Engineer: The target is a polyketide cyclase/dehydrase/lipid transport protein from Pseudonocardiaceae: MPKVNATATVPASPAHTWAVASDLTRFDEWMTLHDGWRGELPTEIGRGTSLTSVVKVMGLRNRVSWLVESYTPPSALTIKGRGVGGVTVALTLSIRSAGGGAAVTIDAEVTGRPLFGPVGMAVGRAVRADVRRSVAALADLVR

The starting design is a 64-residue minibinder: GLEELKAIHARATRRRRELAASGSVSEEALQSMADKLAAIAFFLRSPDPDNYPRVRRILEGIAQ

Where do they meet?

Analyst: All structures and binding effects here are computed, not measured. The target's site includes the stretch from Val57 to Asn62, a patch at Val84, Gly85 and Val87, and helical residues from Pro114 to Arg125.

On the binder's second helix, Gln31 rests against target Arg125, while Asp35 forms a salt bridge with that arginine and touches target Ala122. Binder Ala38, Ala39 and Phe43 meet target Val119, Met58 and Leu60 respectively, and binder Phe42 lies against target Gly85, Val87, Pro114 and Val119. The binder's third helix contributes Asn51 and Arg54.

Engineer: What does N51L do in that third helix?

Analyst: It gives a large predicted loss. Asn51 lies against target Leu60 and hydrogen-bonds to the backbone of target Arg61. Leucine's side chain cannot make that bond, which may be why the variant has no reliable pose.

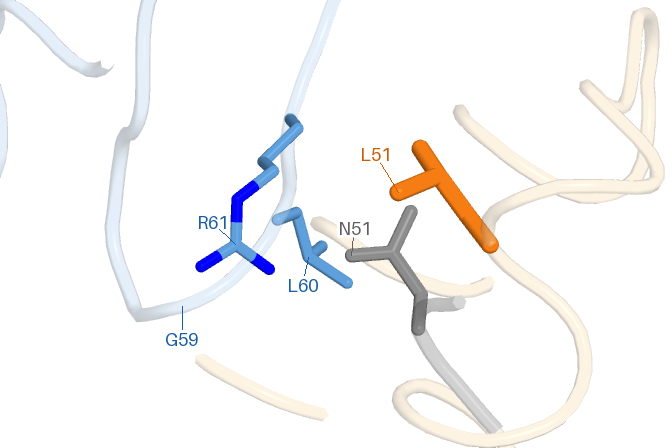
N51L beside target Gly59, Leu60 and Arg61, with the old side chain gray, the new one orange and target residues blue. These views use one predicted model apiece and draw its polar contacts as dashes; some don't hold up in repeat predictions, and the text doesn't count them.

Engineer: And N51I?

Analyst: This is strongly disfavored by the calculation too, and the binder's placement is uncertain. Both replacements are hydrophobic, suggesting that packing cannot substitute for asparagine's hydrogen bond. The starting design remains the current lead.

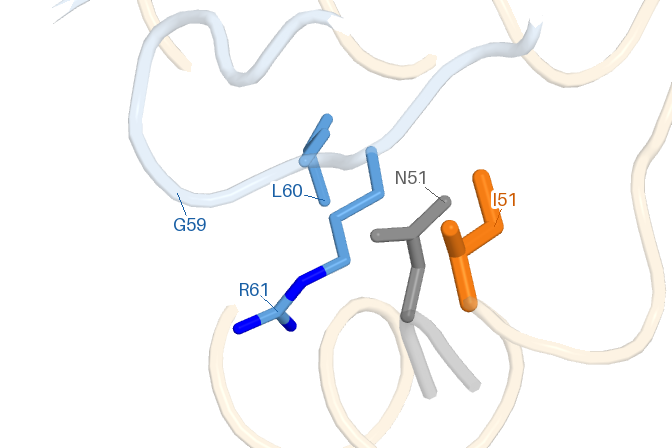
N51I beside target Gly59, Leu60 and Arg61.

Engineer: How about F43Y, on the second helix?

Analyst: Predicted binding is about the same, so the change is not kept. Phenylalanine sits against target Leu60, whereas tyrosine only grazes it. That ring contact may contribute little.

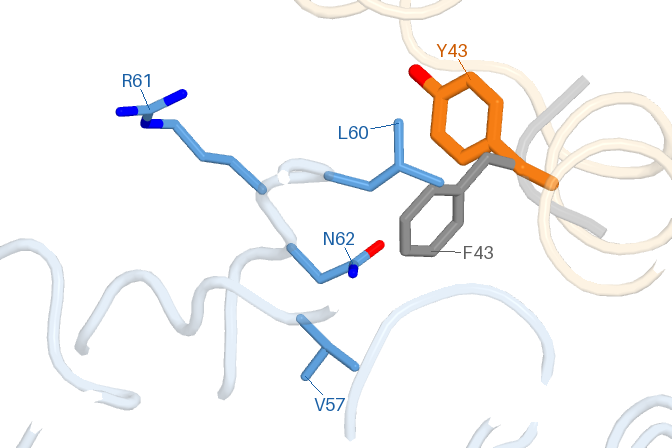
F43Y with target Val57, Leu60, Arg61 and Asn62.

Engineer: What about F43K?

Analyst: That is a predicted gain, and it becomes the current lead. Lysine trades the ring's contact with target Leu60 for a hydrogen bond to target Asn62. Its long, flexible chain and polar tip seem to suit this spot, even though binder Arg54 loses its contact with target Gly59.

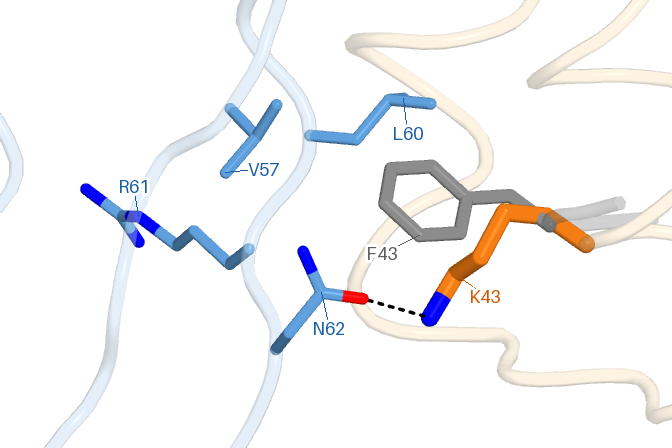
F43K with target Val57, Leu60, Arg61 and Asn62.

Engineer: With Lys43 in place, what does the loop change D48T do?

Analyst: It is predicted to weaken binding greatly. Asp48 only brushes target Arg61, yet the threonine variant has no dependable pose. The contacts do not explain this, though aspartate might help shape the turn into the third helix.

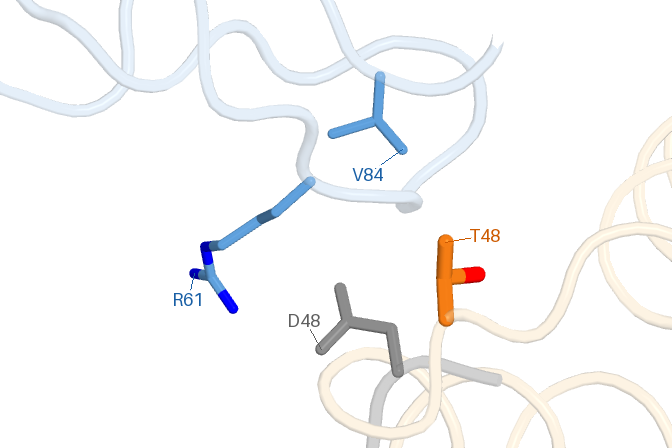
D48T near target Arg61 and Val84.

Engineer: How does K43I compare with the current lead?

Analyst: It is disfavored by the calculation, so lysine stays. Isoleucine gives up the hydrogen bond to target Asn62 and scarcely reaches target Leu60. Binder Phe42 picks up a contact with target Gly85, but apparently that does not repay the lost polar interaction.

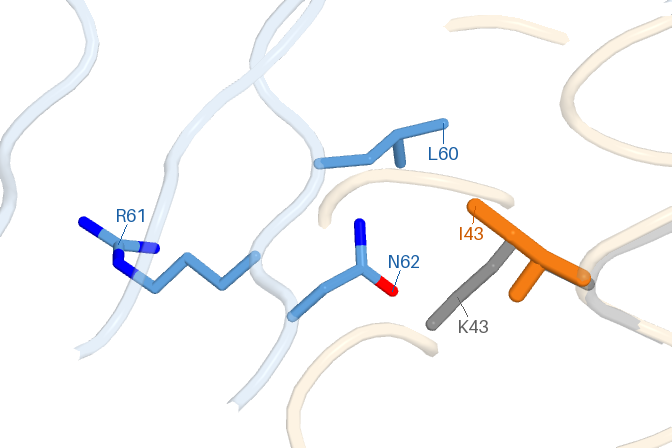
K43I with target Leu60, Arg61 and Asn62.

Engineer: What happens with Q31F, early in the second helix?

Analyst: A large predicted loss follows. Gln31 lies against target Arg125, and with phenylalanine the binder cannot be placed with confidence. A polar amide may be a better neighbor for that charged side chain than a bulky ring.

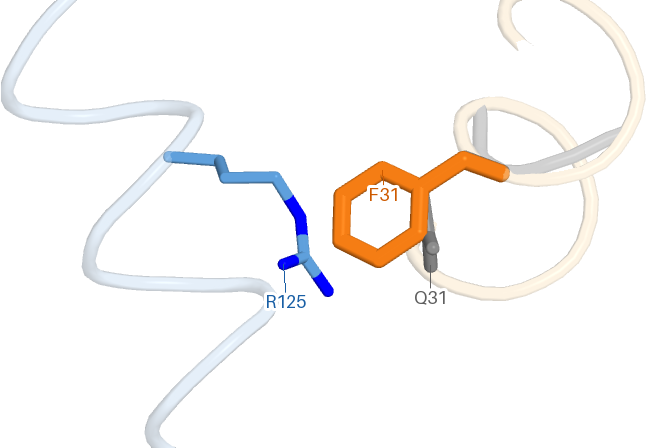
Q31F beside target Arg125, with the variant laid onto the earlier design's pose.

Engineer: And K36A, further along that helix?

Analyst: The calculation strongly disfavors it. Lys36 makes only glancing contact with target Met58, but trimming it to alanine leaves no trustworthy pose. So light a contact does not account for the size of the effect.

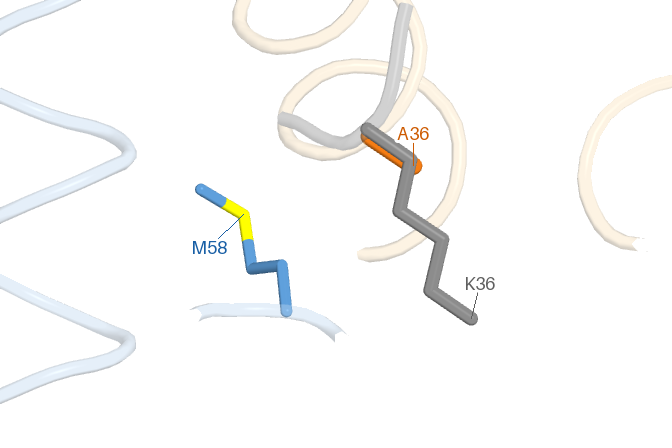
K36A beside target Met58.

Engineer: What do D35W+F42L do together?

Analyst: They are predicted to weaken binding sharply. In the current lead, Asp35 touches target Ala122 and pairs with target Arg125, while Phe42 covers target Pro114 and Val119. The variant, whose pose is uncertain, removes the charge and shrinks the aromatic side chain. Either change, or both, could be responsible.

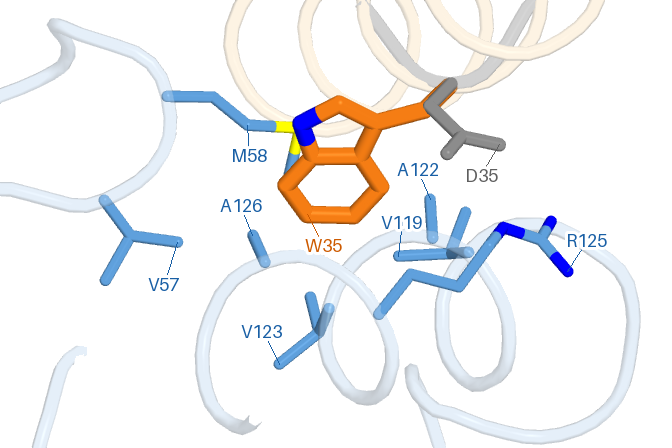
D35W among target Met58, Ala122, Val123 and Arg125, with the variant laid onto the earlier design's pose.

Engineer: What about Q31M?

Analyst: It brings a large predicted loss. Glutamine's contact with target Arg125 again gives way to an unreliable pose. Methionine is flexible and close to glutamine in size, so lost polarity fits both replacements here better than bulk does.

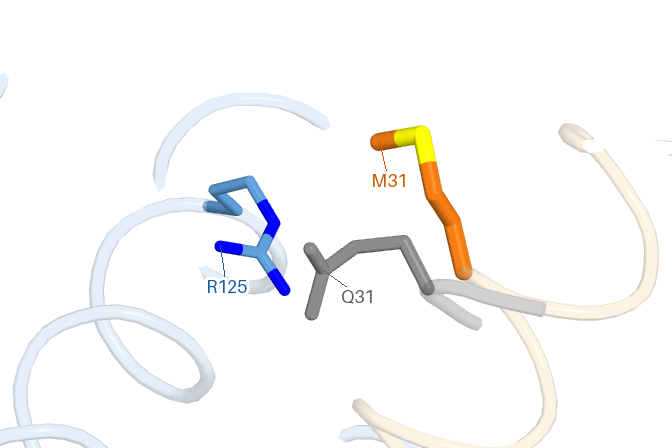
Q31M beside target Arg125.

Engineer: How does S46F fare, in the loop after the second helix?

Analyst: It is predicted to strengthen binding and joins Lys43 in the current lead. Serine hardly reaches target Val84, whereas phenylalanine settles against both Val84 and Gly85. Glycine has no side chain, so it probably leaves a flat surface that a ring can cover.

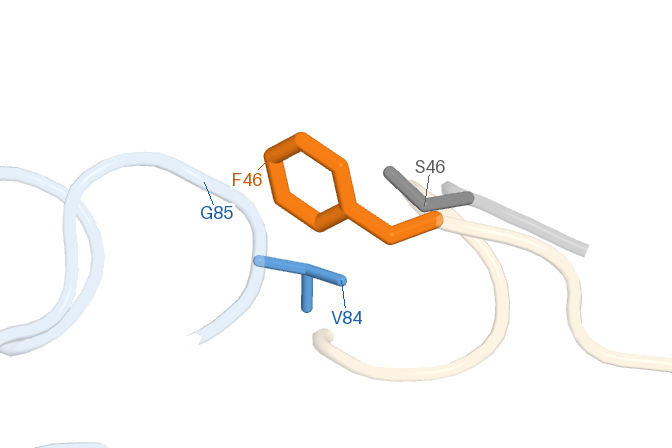
S46F with target Val84 and Gly85.

Engineer: And V55N, on the third helix?

Analyst: That is heavily disfavored by the calculation. Val55 only skims target Leu60, and the asparagine variant has no well-defined placement. The contacts say little about why; valine might support the binder's own hydrophobic packing.

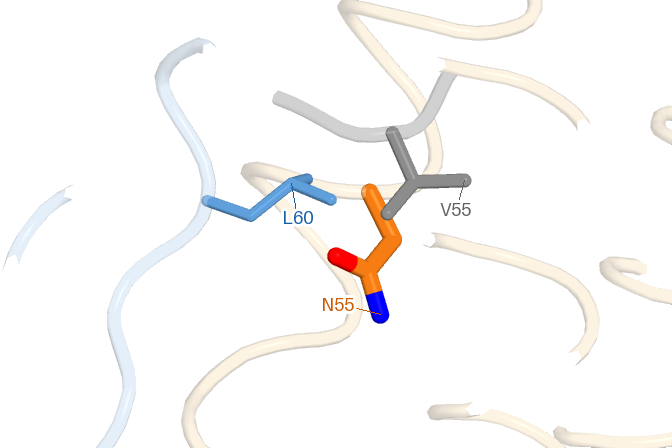
V55N beside target Leu60.

Engineer: What does A39I do, on the second helix?

Analyst: It yields a predicted gain and is carried forward. Alanine touches only target Met58, while isoleucine also reaches target Ala122 and Val123. The larger side chain seems to fill a hydrophobic space between the target's loop and helix. Binder Lys36 also gains packing against target Met58, as does binder Asn51 against target Leu60.

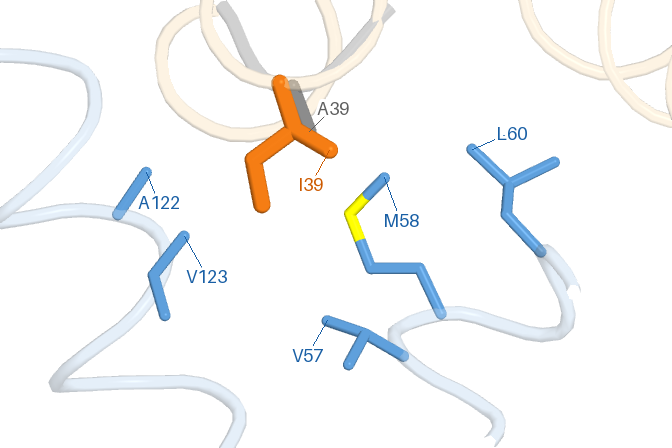
A39I among target Val57, Met58, Leu60, Ala122 and Val123.

Engineer: How about I39E+F46A?

Analyst: The predicted loss is large, and no convincing pose remains. Glutamate puts a charge where Ile39 meets the nonpolar target residues Met58, Ala122 and Val123. Alanine removes the ring that covers target Val84 and Gly85. Both are plausible costs, but this variant cannot separate them.

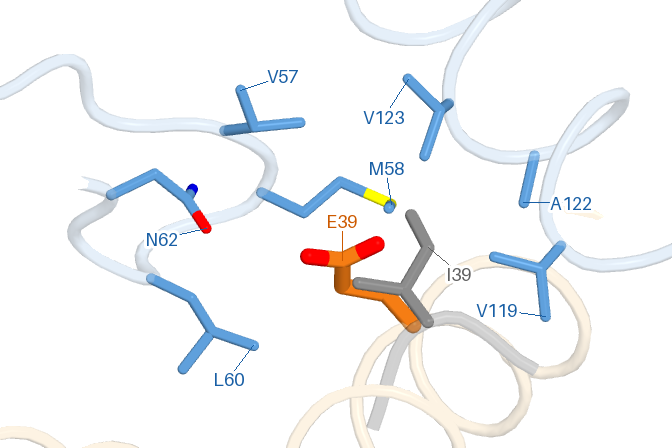
I39E among target Met58, Leu60, Val119, Ala122 and Val123.

Engineer: What comes of A41S+D50V?

Analyst: The pair is favored by the calculation and enters the current lead. Neither original residue has a steady contact with the target. Ser41, on the second helix, now grazes target Val119, and Val50, on the third, leans on target Arg61, perhaps along its hydrocarbon stem. Binder Phe46 also reaches target Pro114, and binder Arg54 hydrogen-bonds to the backbone of target Met58. Neither change can be credited alone.

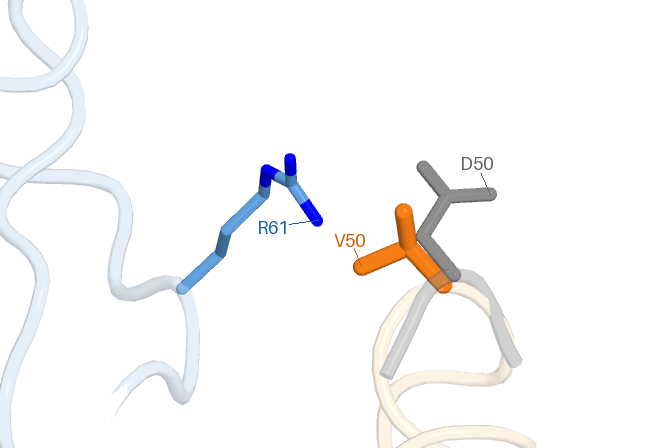
D50V beside target Arg61.

Engineer: And A38M+F46S?

Analyst: Together they are predicted to weaken binding greatly. Ala38, on the second helix, fits against target Pro118 and Val119, but methionine keeps only Pro118. Phe46 covers target Val84, Gly85 and Pro114, while serine merely brushes Val84. Binder Lys43 also loses a hydrogen bond to the backbone of target Arg61. The earlier S46F result suggests that losing the ring contributes, but methionine's share is unknown.

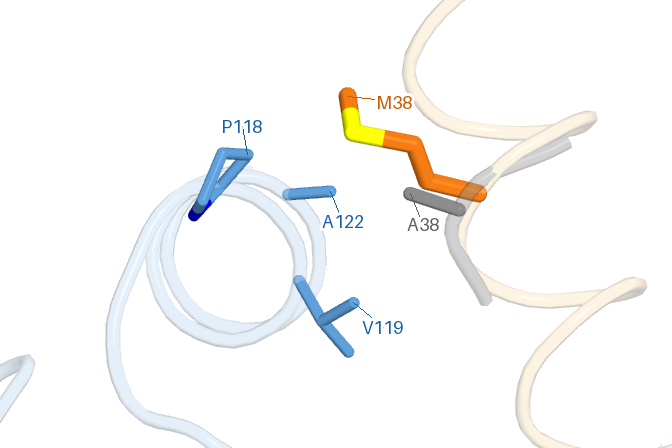
A38M with target Pro118, Val119 and Ala122.

Engineer: Which design ranks highest overall?

Analyst: The one carrying A39I+A41S+F43K+S46F+D50V, a large predicted gain over the start, with a confidently modelled interface: GLEELKAIHARATRRRRELAASGSVSEEALQSMADKLAIISFKLRFPDPVNYPRVRRILEGIAQ

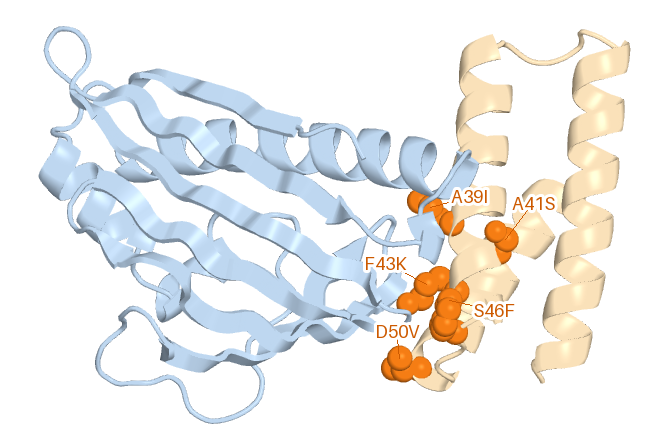
The whole final complex, with the target pale blue, the binder pale orange and side chains that differ from the start as orange spheres.

Engineer: What does this target want from a binder?

Analyst: The predictions favor a hydrophobic center with polar groups around it. On the binder, the center is Ile39 spanning target Met58, Ala122 and Val123, Phe42 against target Val87, Pro114 and Val119, and Phe46 over target Val84, Gly85 and Pro114. Small Ala38 sits against target Pro118 and Val119.

Around these, they favor binder Lys43 for its hydrogen bonds to target Asn62 and the Arg61 backbone, and binder Asn51 for its bond to that same backbone. Binder Gln31 and Asp35 give target Arg125 polar and acidic partners, while binder Arg54 bonds to the backbone of target Met58. Binder Ser41 and Val50 are supported only as a pair.

The predictions argue against hydrophobic replacements at binder positions 31 and 51, and against isoleucine at 43. They also disfavor D35W+F42L, I39E+F46A and A38M+F46S as combinations. They favor keeping binder Lys36, Asp48 and Val55, whose replacements show that even a residue making little contact can carry a large predicted cost when changed.